Reshaping a nanobody against a CS domain-containing protein

The target was a CS domain-containing protein from Paralvinella palmiformis, possibly a single domain of it: MAEGSLSDGRFPPEIVVSDDDPSRGYFTIIMTIPKMRVKSSWKGVKRIIEVENGKQKIDINNESVSVHIQIQDDGKTMTYSYVKKLPEDVIPIKCDFKLKKEQVRLTLRKKENNSWGQHSSHFMKRS

Its site lay mostly on beta strands, and the starting nanobody was: EVQLVESGGGLVQPGGSLRLSCAASGRIIDNAQMGWYRQAPGKGRELVAGIFLRDGSTGYADSVKGRFTISRDNAKNTLYLQMNSLRPEDTAVYYCAFTILSEDDQGVTEPDYWGQGTLVTVSS

The two are predicted to dock like this:
């Protein structure tokens, strides 16, 4: 048991990555966050989807991504963290993240349309 | 299939009030939103108030916040829009709309069903 594991667990997210067609220039990271539930909320008249049973902090800048998800389930707090330095720059304003039940999806617009297939193990490593 | 029938539009002086109704019938699922759109002459349709059917939470465009209130009578499947402190720029055809929600949709999603519209004219 890791330190701080009383009734709370720490779970690495399961990671799947996909390097889209080079002509489109996107790279996708999909994270599985067990027991994460989501809800719809209003931002003005726009629907947004956010974590229902916890907190989220997701940042994408030109050279890194960070995802911090803390969820509450059955009285237990579970914390998931994914922080990666990117192999090459992205264009943050063209990047996006989306949530759905038990999933966080990052869509990264690479600044250069180079393949990132050779970097798959980097994205799959624990940080 | 969902059918939507609006009523309650009319002519009103600035500062006045109107209450719009939208009777919904057919297959009403909970994972949906309803809303009021309006279309002023020469403009596109804009969503001014919305409500999620699952939890009843509401959202408003800045232009109507504090003046308009969306509500729903679940037993009658009727959506309401209480419009107070009406202004000439609120003049428009108001449409009731029903949108089936999916996990992947965010932002303003195109409604699946529309009512026929009801005209509101705010003029002295």
């Amino acid at each position: 048991m890791a330190e701080g594991s009383l009734s709370d667990g720490r779970f690495p997210p399961e990671i799947v990555v996909s390097d889209d067609d080079p002509s489109r220039g996107y790279f996708t990271i999909i994270m599985t966050i067990p027991k994460m539930r989501v809800k719809s909320s209003w931002k003005g008249v726009k629907r947004i989807i956010e974590v229902e049973n916890g907190k989220q902090k997701i940042d994408i800048n030109n050279e890194s991504v960070s995802v911090h998800i803390q969820i509450q389930d059955d009285g237990k707090t579970m914390t998931y963290s994914y922080v990666k330095k990117l192999p090459e720059d992205v264009i943050p304003i063209k990047c996006d993240f989306k949530l759905k039940k038990e999933q966080v999806r990052l869509t990264l617009r690479k600044k250069e349309n180079n393949s990132w297939g050779q970097h798959s193990s980097h994205f799959m490593k624990r940080s | 299939e969902v059918q939507l029938v609006e009523s309650g539009g009319g002519l009103v002086q600035p500062g006045g009030s109107l209450r719009l109704s939208c009777a919904a019938s057919g297959r009403i699922i909970d994972n949906a939103q309803m809303g009021w759109y309006r279309q002023a002459p020469g403009k596109g349709r804009e969503l001014v108030a919305g409500i999620f059917l699952r939890d009843g939470s509401t959202g408003y465009a800045d232009s109507v916040k504090g003046r308009f209130t969306i509500s729903r009578d679940n037993a009658k499947n009727t959506l309401y829009l209480q419009m107070n402190s009406l202004r000439p720029e609120d003049t428009a055809v108001y449409y009731c709309a029903f949108t089936i929600l999916s996990e992947d949709d965010q932002g303003v999603t195109e409604p699946d069903y529309w009512g026929q519209g009801t005209l509101v004219t705010v003029s002295s």

Numbering runs sequentially along each chain, following no antibody scheme. All structures and binding effects here were computed and would need confirming by experiment.

The binder's CDR2 sat by target Trp42, with binder Phe52 covering target Ser40, Ser41, Trp42 and Arg47. Framework residues met the target's Gly44–Val45 loop, while CDR3 ran along target Lys46 to Ile49 and reached Lys100.

The first mutant, Gly50 to Asp with Asp105 to Asn, was predicted to be a far weaker binder than the start. Gly50 in CDR2 had grazed target Trp42, and the Asp105 backbone in CDR3 had hydrogen-bonded to target Arg47. No reliable pose emerged, so crowding beside the indole was only a possible cause. The start remained the working design.

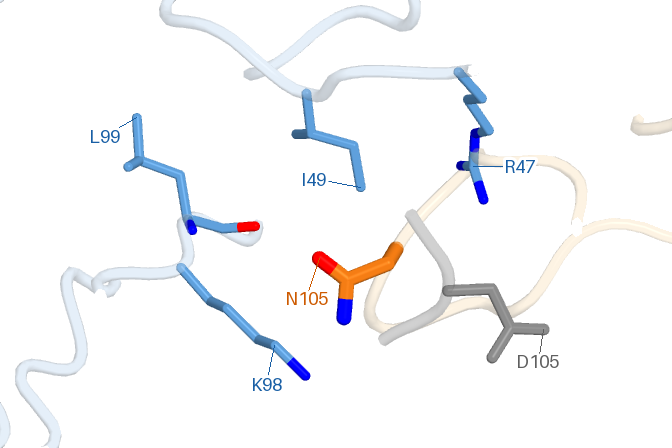
Asp105 to Asn, overlaid on the earlier pose, with the old side chain gray, the new orange, and target Arg47, Ile49, Lys98 and Leu99 blue. Each close-up shows one of several predicted models, with close polar atoms joined by dashes; some don't hold up in repeat predictions, and the text doesn't count them.

With Ile51 to Trp and Val108 to Phe, modelled binding was much weaker than in the working design. Ile51 in CDR2 had brushed target Trp42, and Val108 in CDR3 had rested on target Lys46. Either aromatic may have been too bulky, but the complex was too uncertain to say.

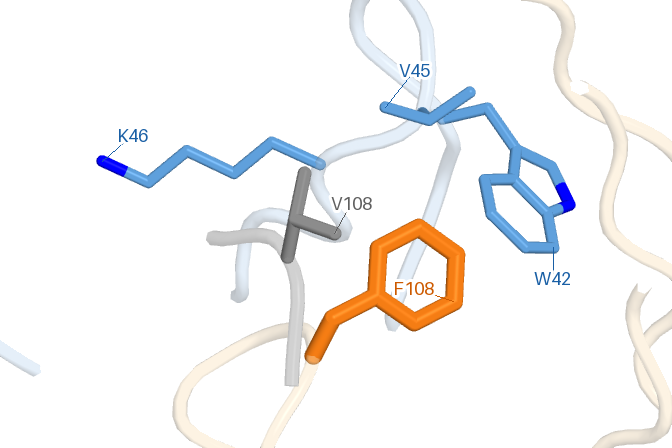
Val108 to Phe, with target Trp42, Val45 and Lys46.

The mutant combining Thr58 to Val and Gln106 to Val, modelled with the target, seemed a far weaker binder. Thr58 in CDR2 had scarcely met target Trp42, whereas Gln106 in CDR3 had lain against target Ile49 and hydrogen-bonded to its backbone. A valine side chain cannot make that bond, a plausible cost, though there was no dependable pose to check.

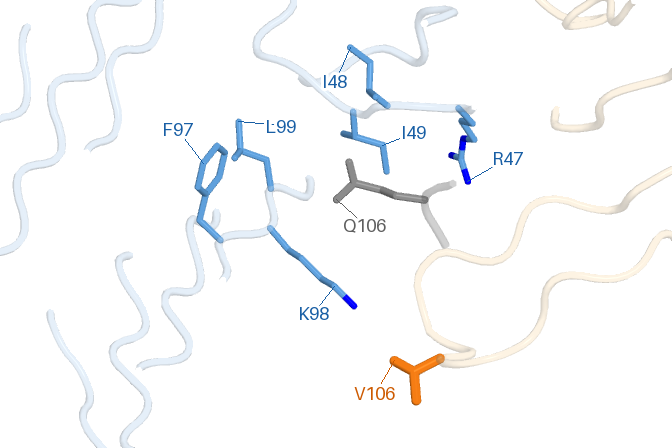
Gln106 to Val, overlaid on the earlier pose, with target Arg47 to Ile49 and Phe97 to Leu99.

When Gly50 to Ala and Asp105 to Glu were applied, binding was expected to weaken. Alanine packed against target Trp42, and Glu105 kept the backbone bond to target Arg47. Binder Asp55 and Ser57 gained hydrogen bonds, but Phe52 lost its packing on target Ser40, Ser41 and Trp42. Perhaps even a methyl at position 50 displaced that ring.

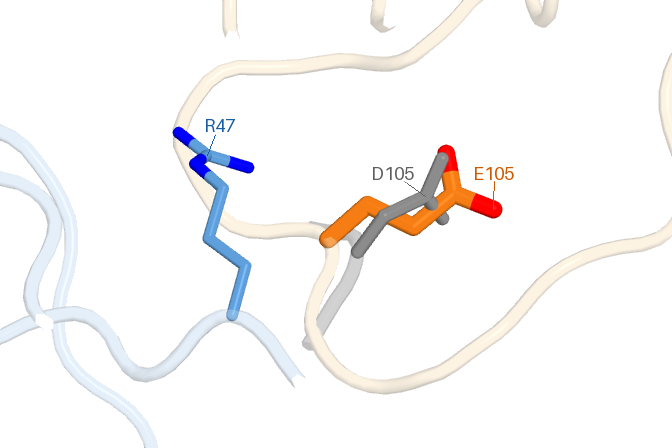
Asp105 to Glu, with target Arg47.

Bearing Glu103 to Asp and Gln106 to Phe, the nanobody was predicted to bind far less strongly. The shorter acid in CDR3 hardly reached target Lys100, where glutamate had packed. Phe106 left target Ile49 for Lys98, Leu99, Lys100, Gln103 and Arg105, while binder Ser102 lost its backbone bond and binder Phe52 some packing. The new contacts apparently could not repay the disruption.

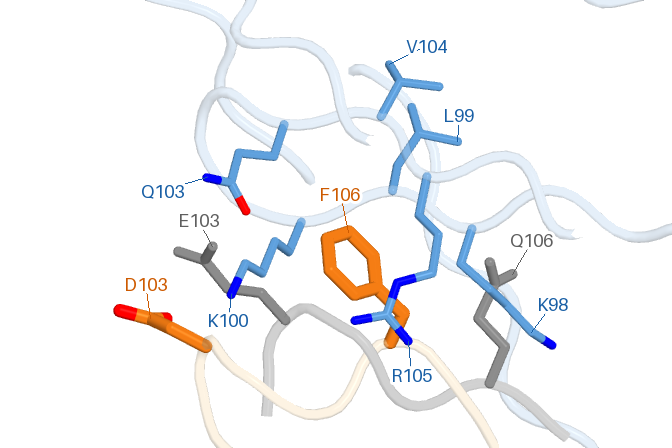
Gln106 to Phe and Glu103 to Asp, with the old binder overlaid on the new pose, beside target Lys98 to Lys100 and Gln103 to Arg105.

The Asp105 to Glu and Thr109 to Leu mutant, set against the working design, was a stronger binder in the model. Thr109 in CDR3 had made no lasting contact, but leucine lay against target Arg47, whose long aliphatic stem suits a hydrophobic neighbour. Glu105 retained its backbone bond, binder Glu103 gained a salt bridge to target Lys100, and binder Gln106 added packing on target Ile48. Leucine seemed the likelier contributor, although neither swap was tested alone. Both entered the working design.

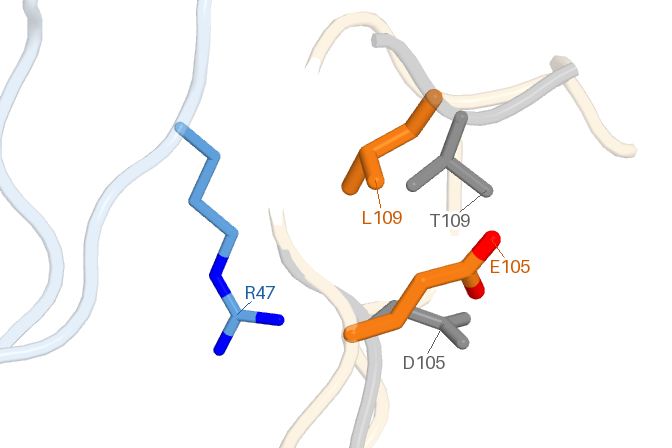
Asp105 to Glu and Thr109 to Leu, with target Arg47.

With Phe52 to Gln and Val108 to Leu, computed binding was weaker than in the new working design. Glutamine hydrogen-bonded to target Ser40 and still met Trp42, but gave up the ring's broad coverage. Leu108 only skimmed target Val45 and Lys46, where valine had been seated, and the salt bridge to target Lys100 disappeared. Fit seemed to matter more than added hydrogen bonding.

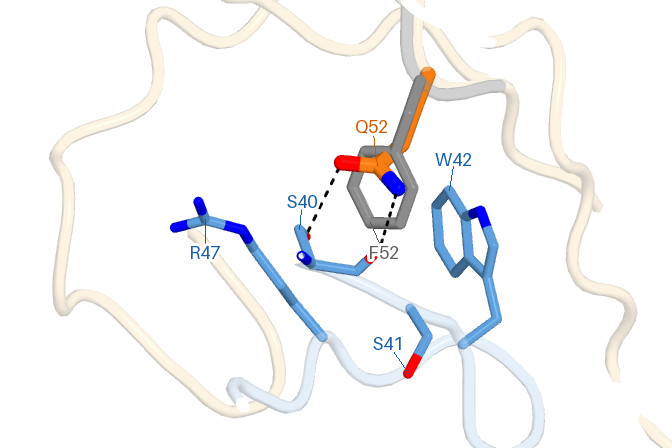
Phe52 to Gln, with target Ser40, Ser41, Trp42 and Arg47.

Modelled in complex, the Ile51 to Thr and Ser57 to Ile mutant seemed about equal as a binder. Position 51 stayed at the fringe of target Trp42, and position 57 bonded to that residue through its backbone, which probably explained the tolerance. Neither CDR2 swap was kept.

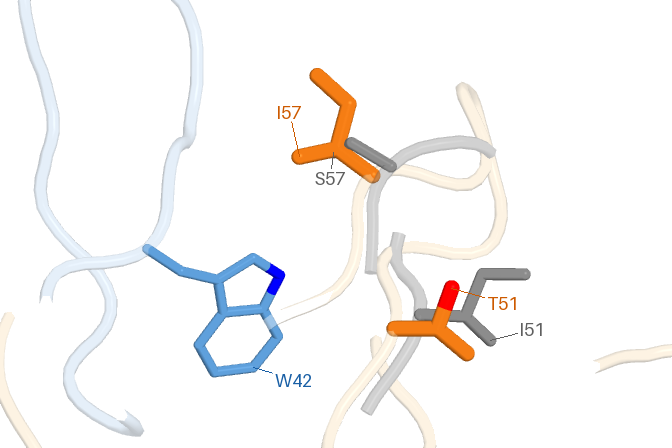
Ser57 to Ile and Ile51 to Thr, with target Trp42.

When Asp55 to Lys and Gly107 to Ser were introduced, predicted binding weakened sharply. Asp55 in CDR2 had only grazed target Ser40, and lysine found a salt bridge with target Glu52. In CDR3, however, serine lost glycine's main-chain bond to target Arg47, and binder Glu103 came off target Lys100. Glycine may have allowed a backbone shape or close approach that a side chain hindered.

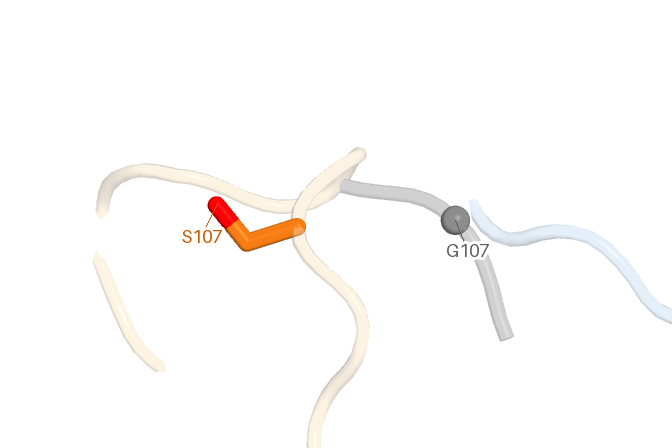
Gly107 to Ser, with the old binder overlaid on the new pose and no target residue near enough to draw.

Carrying Ser57 to Val and Gly107 to Gln, the nanobody bound far less strongly in the model. Val57 preserved the backbone bond to target Trp42, but Gln107 lost the pairing with target Arg47, and CDR3 let go of target Lys100 and Ile48. Since position 57 had tolerated isoleucine, suspicion again fell on removing the glycine.

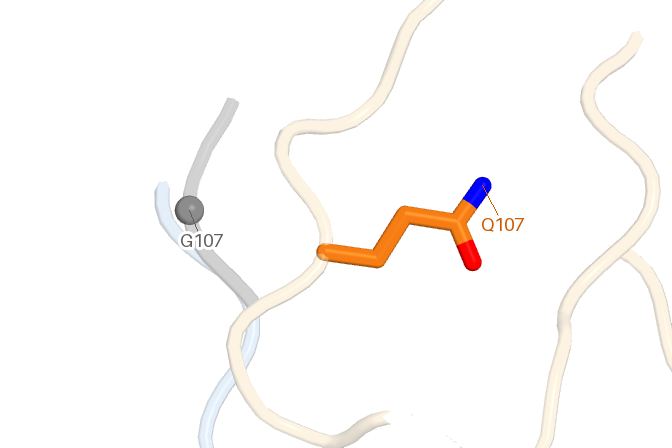
Gly107 to Gln, with the old binder overlaid on the new pose and no target residue within drawing range.

The Gln33 to Leu and Thr58 to Ile mutant was predicted to be roughly equivalent to the working design. In CDR1, leucine turned a glancing contact with target Trp42 into real packing, joined by binder Leu47, while position 58 stayed peripheral. Binder Tyr60 lost its main-chain bond to target Gly44, and binder Val108 slipped off target Val45. Gains and losses may have cancelled, and the swaps were dropped.

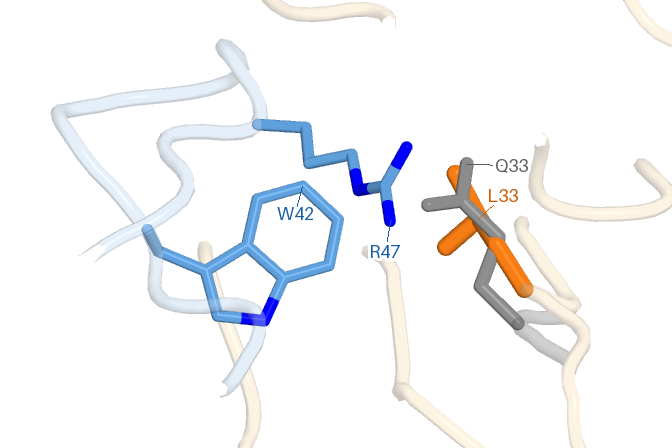
Gln33 to Leu, with target Trp42 and Arg47.

With Asp104 to Leu and Gln106 to Glu, modelled binding was stronger than in the working design. Asp104 had hovered at the edge of the site, whereas leucine settled on target Lys98 and Lys100, presumably against their methylene chains. Glu106, nearly glutamine's shape, kept the packing on target Ile48 and Ile49 and the bond to the Ile49 backbone, adding a salt bridge to target Lys98. Both CDR3 swaps were carried forward, their separate contributions unknown.

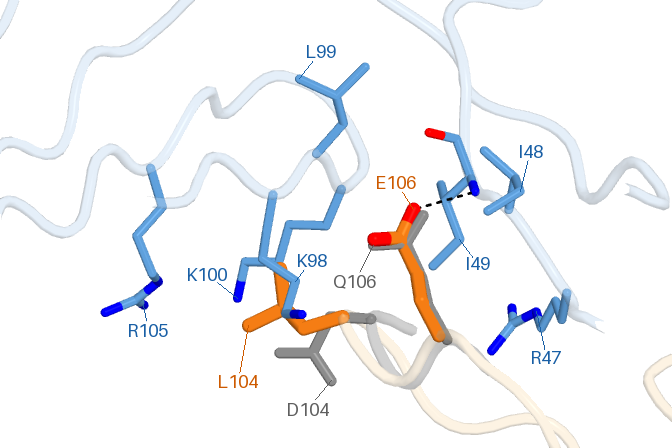
Gln106 to Glu and Asp104 to Leu, with target Arg47 to Ile49, Lys98 to Lys100, and Arg105.

The Phe52 to Leu and Gly59 to Pro mutant, modelled with the target, appeared a much weaker binder. Phe52 had spanned target Ser40 to Trp42 and Arg47, with Gly59 lightly touching target Trp42, Gly44 and Val45. Losing the ring or constraining the CDR2 backbone could have hurt, but the mutant could not be placed reliably.

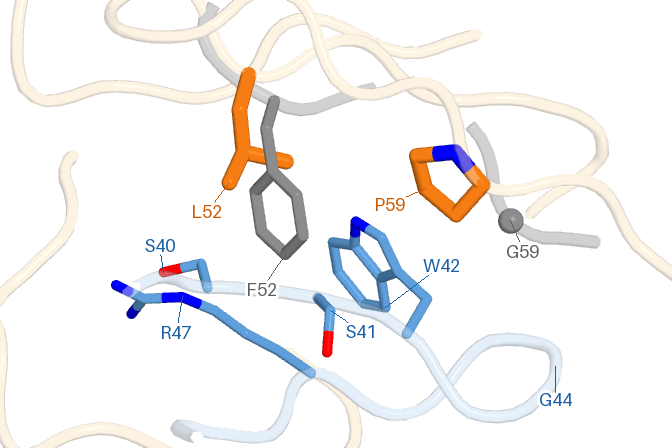
Phe52 to Leu and Gly59 to Pro, with target Ser40, Ser41, Trp42, Gly44 and Arg47.

When Gln33 to Met and Asp55 to Leu were applied, binding was expected to strengthen. Gln33 by now packed on target Trp42, and methionine did likewise. Leu55 exchanged a faint contact with target Ser40 for packing on target Lys39 and Glu52. Binder Arg54 gained a hydrogen bond to the target's Val38 backbone and a salt bridge to its Glu52, perhaps helped by removal of the neighbouring acid. As with Leu33, binder Leu47 met target Trp42 while the Tyr60 bond and Val108's contact with target Val45 lapsed. That resemblance suggested, without proving, that position 55 made the difference. Both swaps were kept.

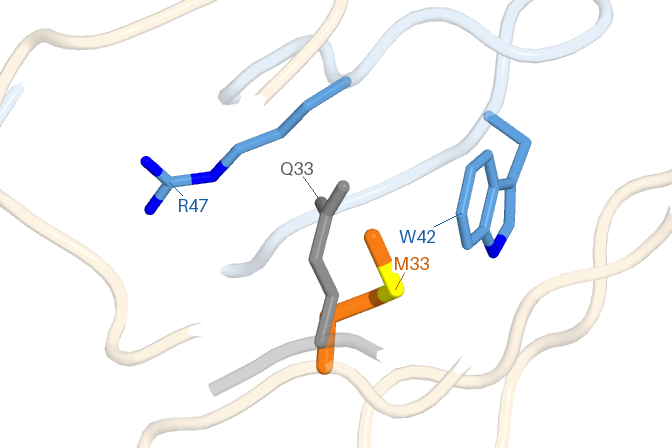
Gln33 to Met, with target Trp42 and Arg47.

Bearing Phe52 to Ile and Gly59 to Leu, the nanobody was predicted to bind far less strongly. The swaps removed the flat ring from target Trp42 and Arg47 and added bulk where glycine had skirted target Trp42 and Gly44. Without a trustworthy pose, contacts could not settle which mattered.

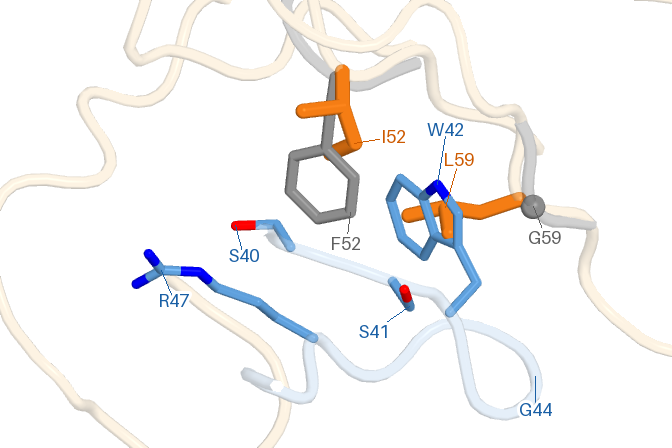
Phe52 to Ile and Gly59 to Leu, overlaid on the earlier pose, with target Ser40, Ser41, Trp42, Gly44 and Arg47.

The best design carried Met33, Leu55, Leu104, Glu105, Glu106 and Leu109. It had a confidently modelled interface and was predicted to bind far better than the start: EVQLVESGGGLVQPGGSLRLSCAASGRIIDNAMMGWYRQAPGKGRELVAGIFLRLGSTGYADSVKGRFTISRDNAKNTLYLQMNSLRPEDTAVYYCAFTILSELEEGVLEPDYWGQGTLVTVSS

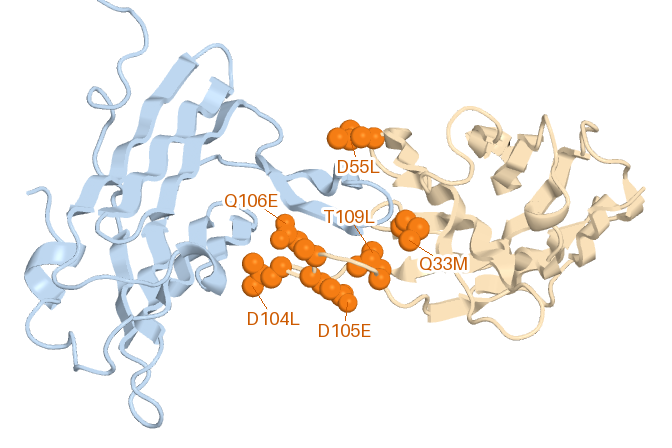
The final complex, with the target pale blue, the binder pale orange and side chains changed from the start as orange spheres.

Overall, the predictions favored a binder built around target Trp42 and Arg47. That meant an aromatic Phe52 across both, hydrophobic Met33 and Leu47 by the indole, Leu101 and Leu109 along the arginine, and backbone bonds from binder positions 57, 102, 105 and 107. At the charged flanks they favored leucine beside a complementary charge: binder Leu104, Glu103 and Glu106 against target Lys98 and Lys100, and binder Leu55 and Arg54 against target Glu52.

They disfavored mutants that replaced binder Phe52, put side chains on Gly50, Gly59 or Gly107, enlarged Val108, or made position 106 hydrophobic. Because the swaps always came in pairs, each of those single-position lessons remained an inference.